# Antibody Fv replacements against bovine LSm8

The target was U6 snRNA-associated Sm-like protein LSm8 from Bos taurus.

Target sequence: TSALENYINRTVAVITSDGRMIVGTLKGFDQTINLILDESHERVFSSSQGVEQVVLGLYIVRGDNVAVIGEIDEETDSALDLGNIRAEPLNSVAH

Starting Fv, with heavy (HC) and light (LC) chains each numbered sequentially: VH: QVQLVQSGAEVKKPGASVKVSCKASGYDFLFSEMNWVRQAPRQGLEWMGMILPLFSFIRYAQKFKDRVTMTRDTSTSTVYMELSSLRSEDTAVYYCARWDQPDSYRSYREYWGQGTLVTVSS VL: DIVMTQTPLSLSVTPGQPASISCRSSESMGVGHGNVLIYWYLHKPGQPPQLLIYLMSRRASGVPDRFSGSGSGTDFTLKISRVEAEDVGVYYCMQSMKSPRTFGGGTKVEIK

Predicted complex (target, then binder):
């Protein structure tokens, strides 16, 4: 969409339909919302442990797996102590 | 099964260009990045760049950015690497390689073309 | 560009003995825990490079368990617990954390 053009080269968080949160620099997209993310990682949430970051690097999120896209405010995000954040994992989106 | 078949060896003069093809089969061509790596005689491996065919998303190593062009033809599942203004130090074996997305959850295998020798001599 | 520095440049090993190859990056390779985009390859004459290790410590399909990878920060190691004749060739580390992807200079392993 034209809205995604504004996020090129910005850090975005992508929530996938299967409930993963993937953070990276948006490098490209197409009209079916396939996304290329660079320097990406997955953030894994649990109620009992801090957020785990799983390195992914250059990563494609297929458009049929994209649920939410949002820009990360880098100043706010860098101030977070991910090791002290506890949250329930997201549920998968059923079809 | 995955196959990458490269075009044959070439002999070129300094100042010329060469275009090496890499025909892919056996996987989802659009969604896998194709990388180009070369090795000159008695030298190490050198990454030249990559293309993701879905968008023609391309990255070049800085050393080659002014002389290399990578393209793809989705109808034939083929990627191309063209290197211009050839010099003797560009004599090398050039490989295409399909690199899957990294994932700690499953077995991983890379697939490489057979290599294309490009010789630059006067 | 991230520079990957390998040591040693060559290694002569008695068959059956262990071997260890070091790779140091010019920048820290870590975000998060455990998974670092560090790869190890073996390149034998007349063949394309063969992936041995991906994600720093995972063996690629078909790679014998005598090969292992480890490391953190800027320091990464490939170990061969018992070198065999078929392990002869040039070993390369590679990083895929940042563009451009870069290889180390190579370590030649031979049997003495």

All structures and binding outcomes were computed, and none was measured.

Mutant 1. Replacing LC valine 31 with tyrosine had no expected effect on affinity. The valine only grazed target Gln53, and the larger ring found no stable partner. The starting design remained the template, the best design so far.

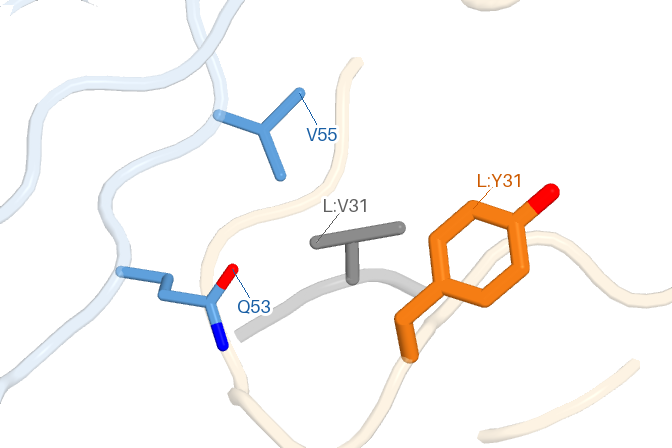
LC valine 31 to tyrosine near target Gln53 and Val55, with the old side chain gray, the new one orange and target residues blue. In every panel, a dashed line is a polar contact in that particular model; the text follows the consensus of the predictions, so the two can differ.

Mutant 2. For HC glutamine 101 to aspartate, the predicted change in binding was a decrease. Glutamine lay against target Tyr59 and Ile60 and hydrogen-bonded to the Ile60 backbone. Aspartate, shorter and without a side-chain donor, kept only Tyr59. HC Asp103 gained a salt bridge to target Arg20 and a hydrogen bond to Tyr59, apparently too little to compensate.

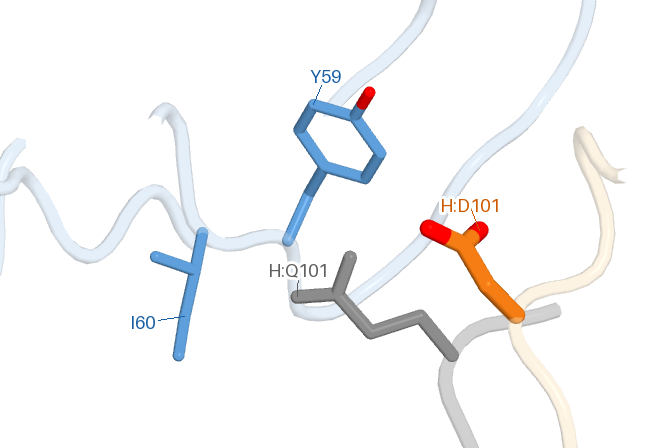
HC glutamine 101 to aspartate, with target Tyr59 and Ile60.

Mutant 3. The HC arginine 59 to histidine replacement reduced modelled affinity. Arginine formed a salt bridge with target Asp38, despite sitting near the positive Lys27. The shorter, mostly uncharged histidine hardly reached Asp38, suggesting that the bridge had outweighed the repulsion.

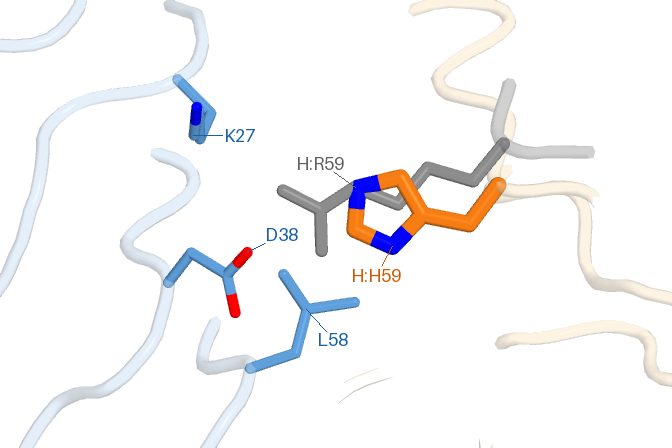
HC arginine 59 to histidine, with target Lys27, Asp38 and Leu58.

Mutant 4. With HC phenylalanine 57 to glutamine and LC arginine 101 to phenylalanine, the Fv was expected to bind far less tightly. The HC ring had covered target Lys27, Ile36 and Leu58, whereas glutamine met only Ile36. LC position 101 had no lasting target contact in either form. Lost packing was a plausible cause, although the LC replacement could have acted indirectly.

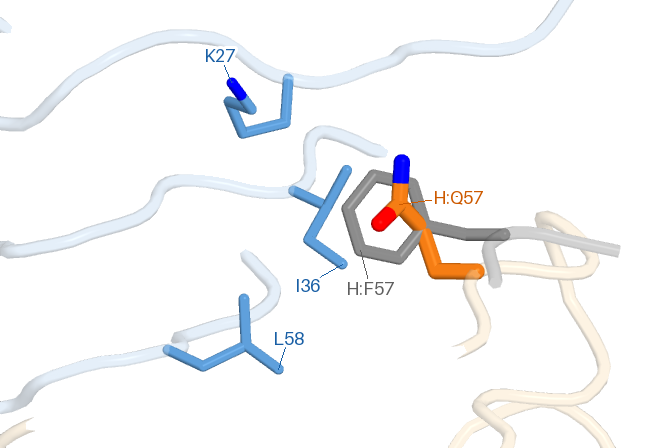
HC phenylalanine 57 to glutamine, with target Lys27, Ile36 and Leu58.

Mutant 5. LC glycine 34 was changed to lysine, and predicted affinity rose above the template's. Glycine had made no persistent contact. Lysine rested against target Glu52 and Val54, formed a salt bridge with Glu52 and shared a backbone hydrogen bond with Gln53. Neighbouring LC His33 and LC Asn35 also gained packing, so charge pairing may have settled the loop along this target strand. This mutant became the template.

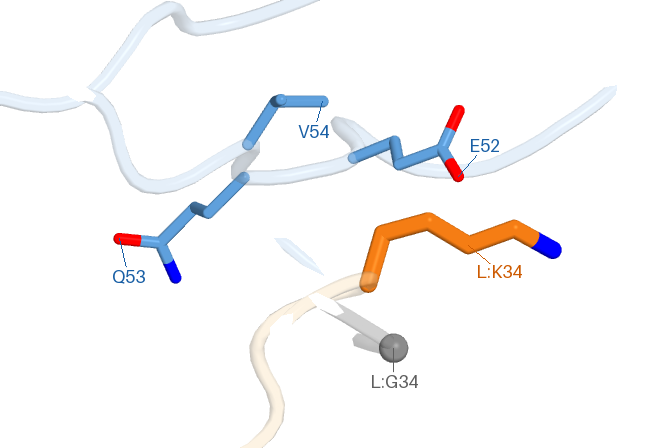
LC glycine 34 to lysine, with target Glu52, Gln53 and Val54.

Mutant 6. When the Fv took on LC methionine 97 to leucine, its predicted engagement was preserved. Methionine leaned on target Val55, which leucine only brushed, so close packing here seemed dispensable. The template kept methionine.

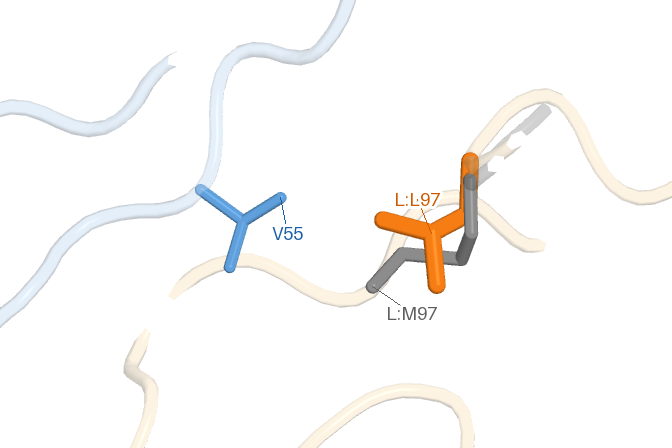
LC methionine 97 to leucine, with target Val55.

Mutant 7. Together, HC phenylalanine 55 to leucine and LC histidine 33 to glycine had no expected effect on affinity. Leucine retained target Gly28, Phe29 and Ile36 but lost Asp30, while HC Leu54 picked up Ile36. Glycine gave up most of the histidine's contact with target Gln53 and Val55. Neither ring appeared essential, and the template was unchanged.

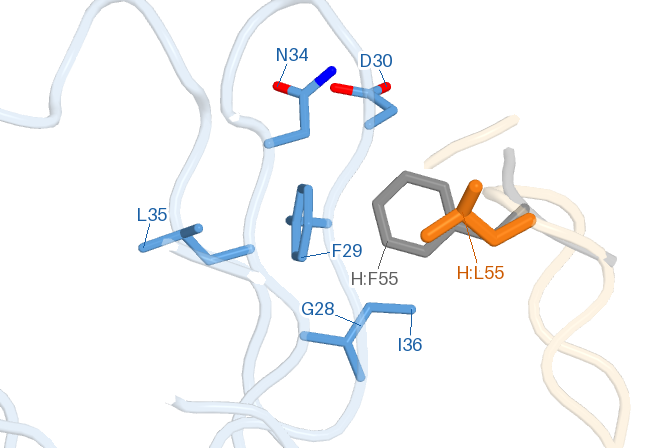
HC phenylalanine 55 to leucine, with target Gly28, Phe29, Asp30 and Ile36.

Mutant 8. For LC histidine 33 to tryptophan with LC asparagine 35 to isoleucine, the computed change in binding was a large decrease. Tryptophan kept target Gln53 and Val55 and added His41. Isoleucine kept target Val54 but lost the asparagine's packing on Val55 and its hydrogen bond to that backbone. LC Lys34 also lost its salt bridge and backbone bond. Disruption of this polar network probably mattered, but neither replacement was tested alone.

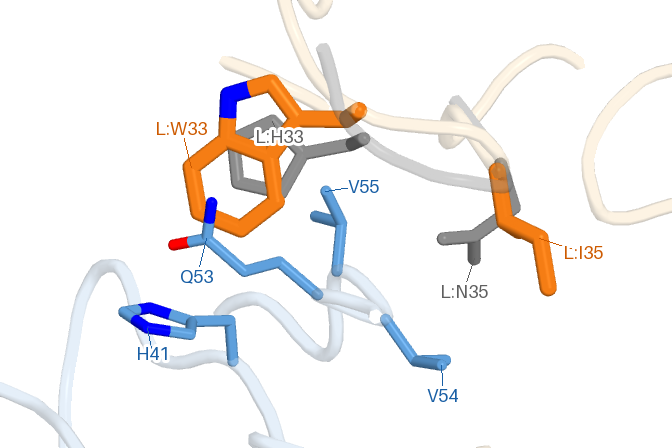
LC histidine 33 to tryptophan and LC asparagine 35 to isoleucine, with target His41, Gln53, Val54 and Val55.

Mutant 9. The HC phenylalanine 57 to valine replacement lowered predicted affinity. Like glutamine earlier, valine held target Ile36 but lost Lys27 and Leu58. Hydrophobicity alone therefore seemed insufficient without the ring's reach.

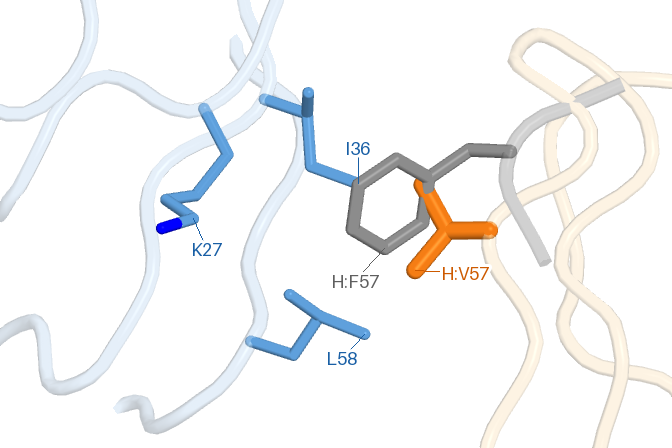
HC phenylalanine 57 to valine, with target Lys27, Ile36 and Leu58.

Mutant 10. With HC leucine 52 to aspartate, the Fv was expected to bind less tightly. Leucine spanned target Ile36 and Ile60, while aspartate reached only Ile36. Placing a charge against this nonpolar patch probably added the cost of shedding water.

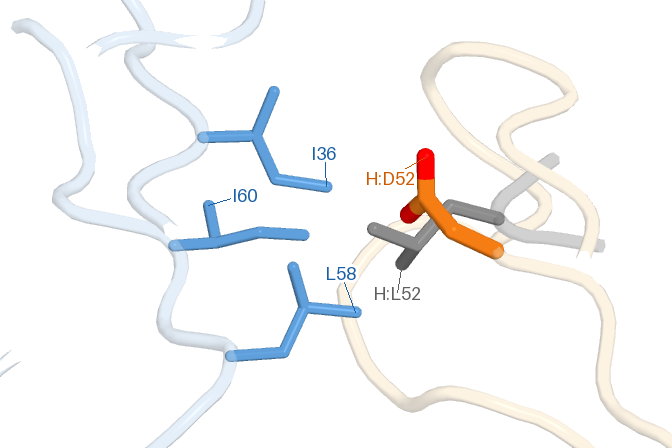
HC leucine 52 to aspartate, with target Ile36, Leu58 and Ile60.

Mutant 11. HC aspartate 28 was changed to glutamate and LC histidine 33 to threonine, and modelled affinity roughly matched the template's. Either acid formed a salt bridge with target Arg62, and threonine preserved the packing against target Gln53 and Val55. LC Lys34 gained a backbone hydrogen bond to Val55 without evident benefit. Neither replacement was kept.

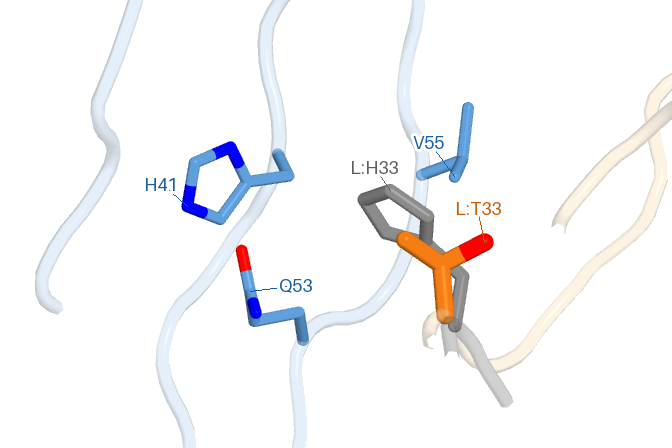
LC histidine 33 to threonine, with target His41, Gln53 and Val55.

Mutant 12. When HC leucine 52 was changed to methionine, predicted engagement was maintained. The flexible, nonpolar methionine covered target Ile36 and Ile60 as leucine had, consistent with a need for hydrophobic bulk. The template retained leucine.

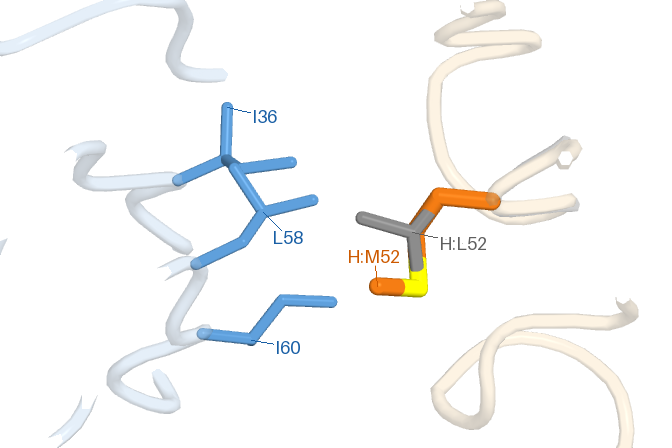
HC leucine 52 to methionine, with target Ile36, Leu58 and Ile60.

Mutant 13. The expected effect of LC histidine 33 to leucine on affinity was negligible. Leucine stayed against target Val55 but lost Gln53, again suggesting a tolerant position. It was not carried forward.

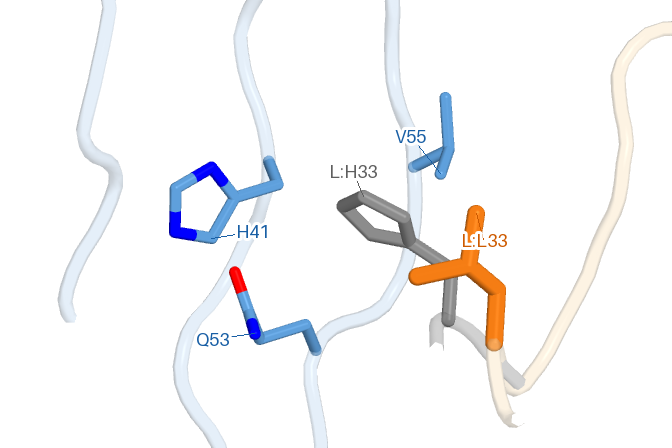
LC histidine 33 to leucine, with target His41, Gln53 and Val55.

Mutant 14. For HC arginine 59 to glycine, predicted binding decreased. Removing the side chain ended both the like-charge encounter with target Lys27 and the salt bridge to Asp38. As with histidine, the loss seemed to exceed the relief.

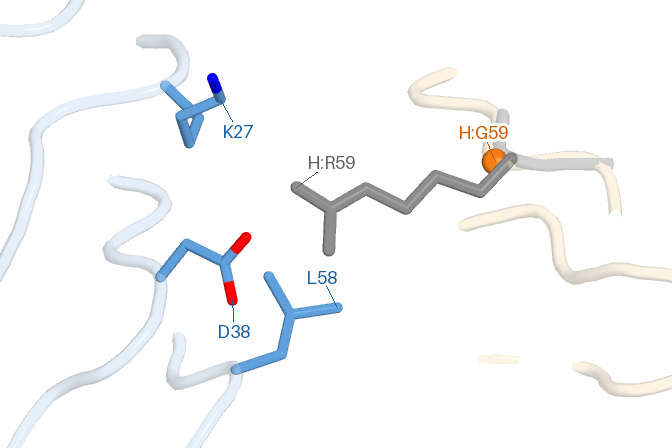
HC arginine 59 to glycine, with target Lys27, Asp38 and Leu58.

Mutant 15. The paired replacements HC phenylalanine 55 to leucine and LC serine 99 to phenylalanine enhanced modelled affinity. Leucine again kept target Gly28, Phe29 and Ile36 and lost Asp30. Where serine had lacked a partner, the new LC ring lay against target Leu58. HC Glu33 also gained Leu58, and HC Leu54 gained Ile36. Given the neutral result of mutant 7, covering the nonpolar Leu58 was a plausible explanation, though neither replacement was isolated. Both entered the template.

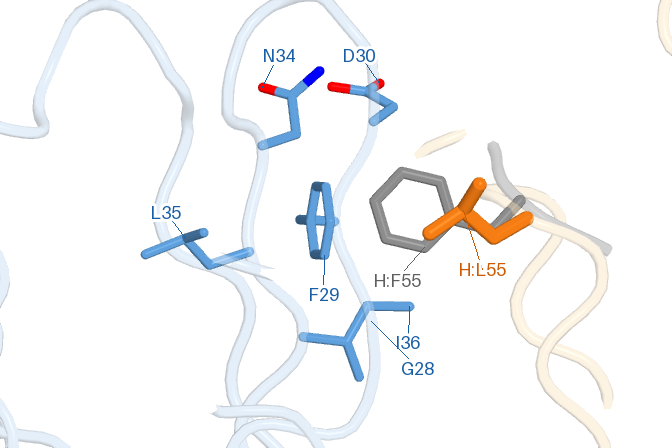
HC phenylalanine 55 to leucine, with target Gly28, Phe29, Asp30 and Ile36.

Mutant 16. With HC leucine 54 to valine and LC isoleucine 38 to leucine, the Fv was expected to bind about as tightly. Valine gave up packing against target Asn34 and Ile36 and merely skimmed Asp30. Neither LC residue made steady target contact. Other HC residues gained target Asp30 and Leu56, perhaps offsetting losses at Leu58 and Ile60. The template stood.

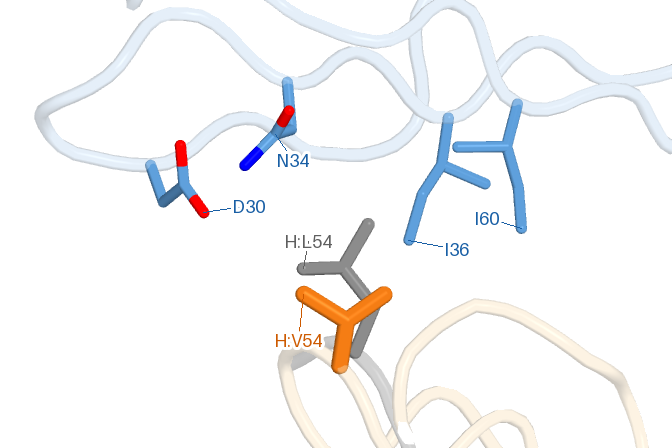
HC leucine 54 to valine, with target Asp30, Asn34, Ile36 and Ile60.

Mutant 17. HC leucine 54 to valine was made alone, and predicted affinity stayed level with the template's. Valine touched target Asp30 and Asn34 only lightly, and similar contacts shifted elsewhere. The longer side chain thus seemed unnecessary, but valine was not adopted.

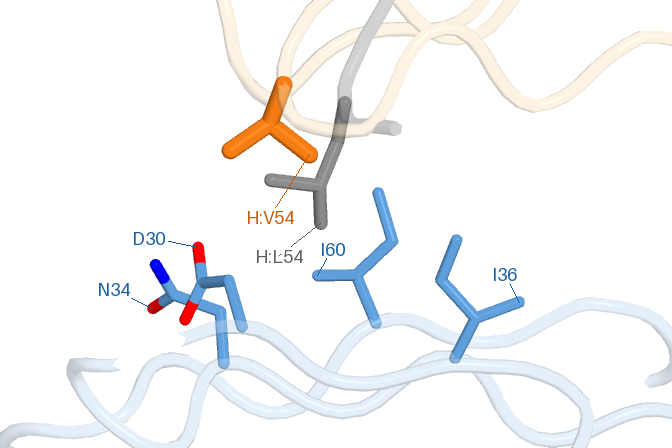
HC leucine 54 to valine, with target Asp30, Asn34, Ile36 and Ile60.

Mutant 18. When the Fv took on HC glutamate 33 to serine and LC asparagine 35 to isoleucine, its predicted engagement was impaired. Serine lost the contact with target Leu58. Isoleucine scarcely reached target Val54 and Val55, and its side chain could not hydrogen-bond to the Val55 backbone. Either loss could have contributed.

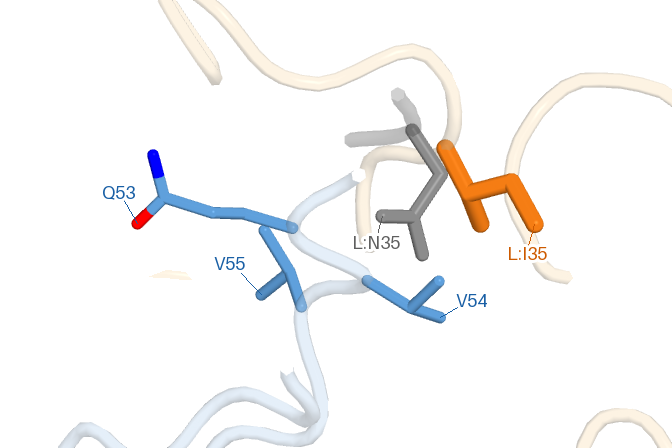
LC asparagine 35 to isoleucine, with target Gln53, Val54 and Val55.

The best design was mutant 15, which carried LC glycine 34 to lysine, HC phenylalanine 55 to leucine and LC serine 99 to phenylalanine. It was predicted to bind far better than the starting Fv, with moderate confidence in the modelled interface.

Final sequence: VH: QVQLVQSGAEVKKPGASVKVSCKASGYDFLFSEMNWVRQAPRQGLEWMGMILPLLSFIRYAQKFKDRVTMTRDTSTSTVYMELSSLRSEDTAVYYCARWDQPDSYRSYREYWGQGTLVTVSS VL: DIVMTQTPLSLSVTPGQPASISCRSSESMGVGHKNVLIYWYLHKPGQPPQLLIYLMSRRASGVPDRFSGSGSGTDFTLKISRVEAEDVGVYYCMQSMKFPRTFGGGTKVEIK

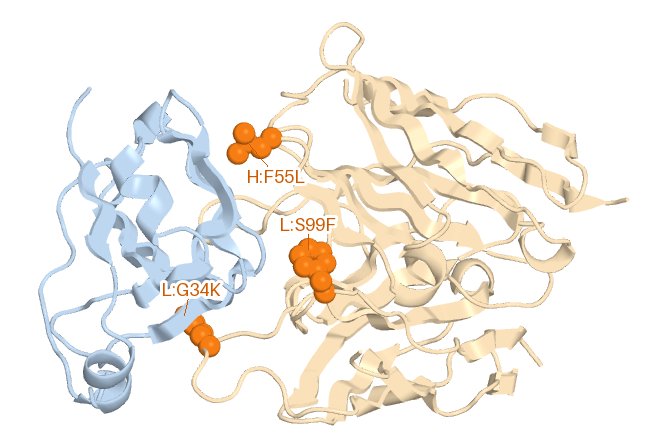
The final complex, with the target pale blue, the Fv pale orange and side chains that differ from the start as orange spheres.

Overall, the predictions favored nonpolar cover over target Ile36, Leu58 and Ile60: leucine or methionine at HC 52, a phenylalanine ring at HC 57 and probably another at LC 99. They also favored amides that bonded to the target backbone, namely HC Gln101 at Ile60 and, less certainly, LC Asn35 at Val55, which was only replaced alongside other changes.

Among charged residues, the predictions favored LC Lys34 opposite target Glu52, and arginine at HC 59, although its bridge to target Asp38 was absent from the final model. Either acid at HC 28 paired with target Arg62. HC 54, HC 55, LC 31 and LC 97 tolerated the replacements tried, and LC 33 accepted glycine, threonine and leucine. The predictions argued against an acid at HC 52, smaller side chains at HC 57 or HC 59, and replacements that gave up hydrogen bonds to the target backbone.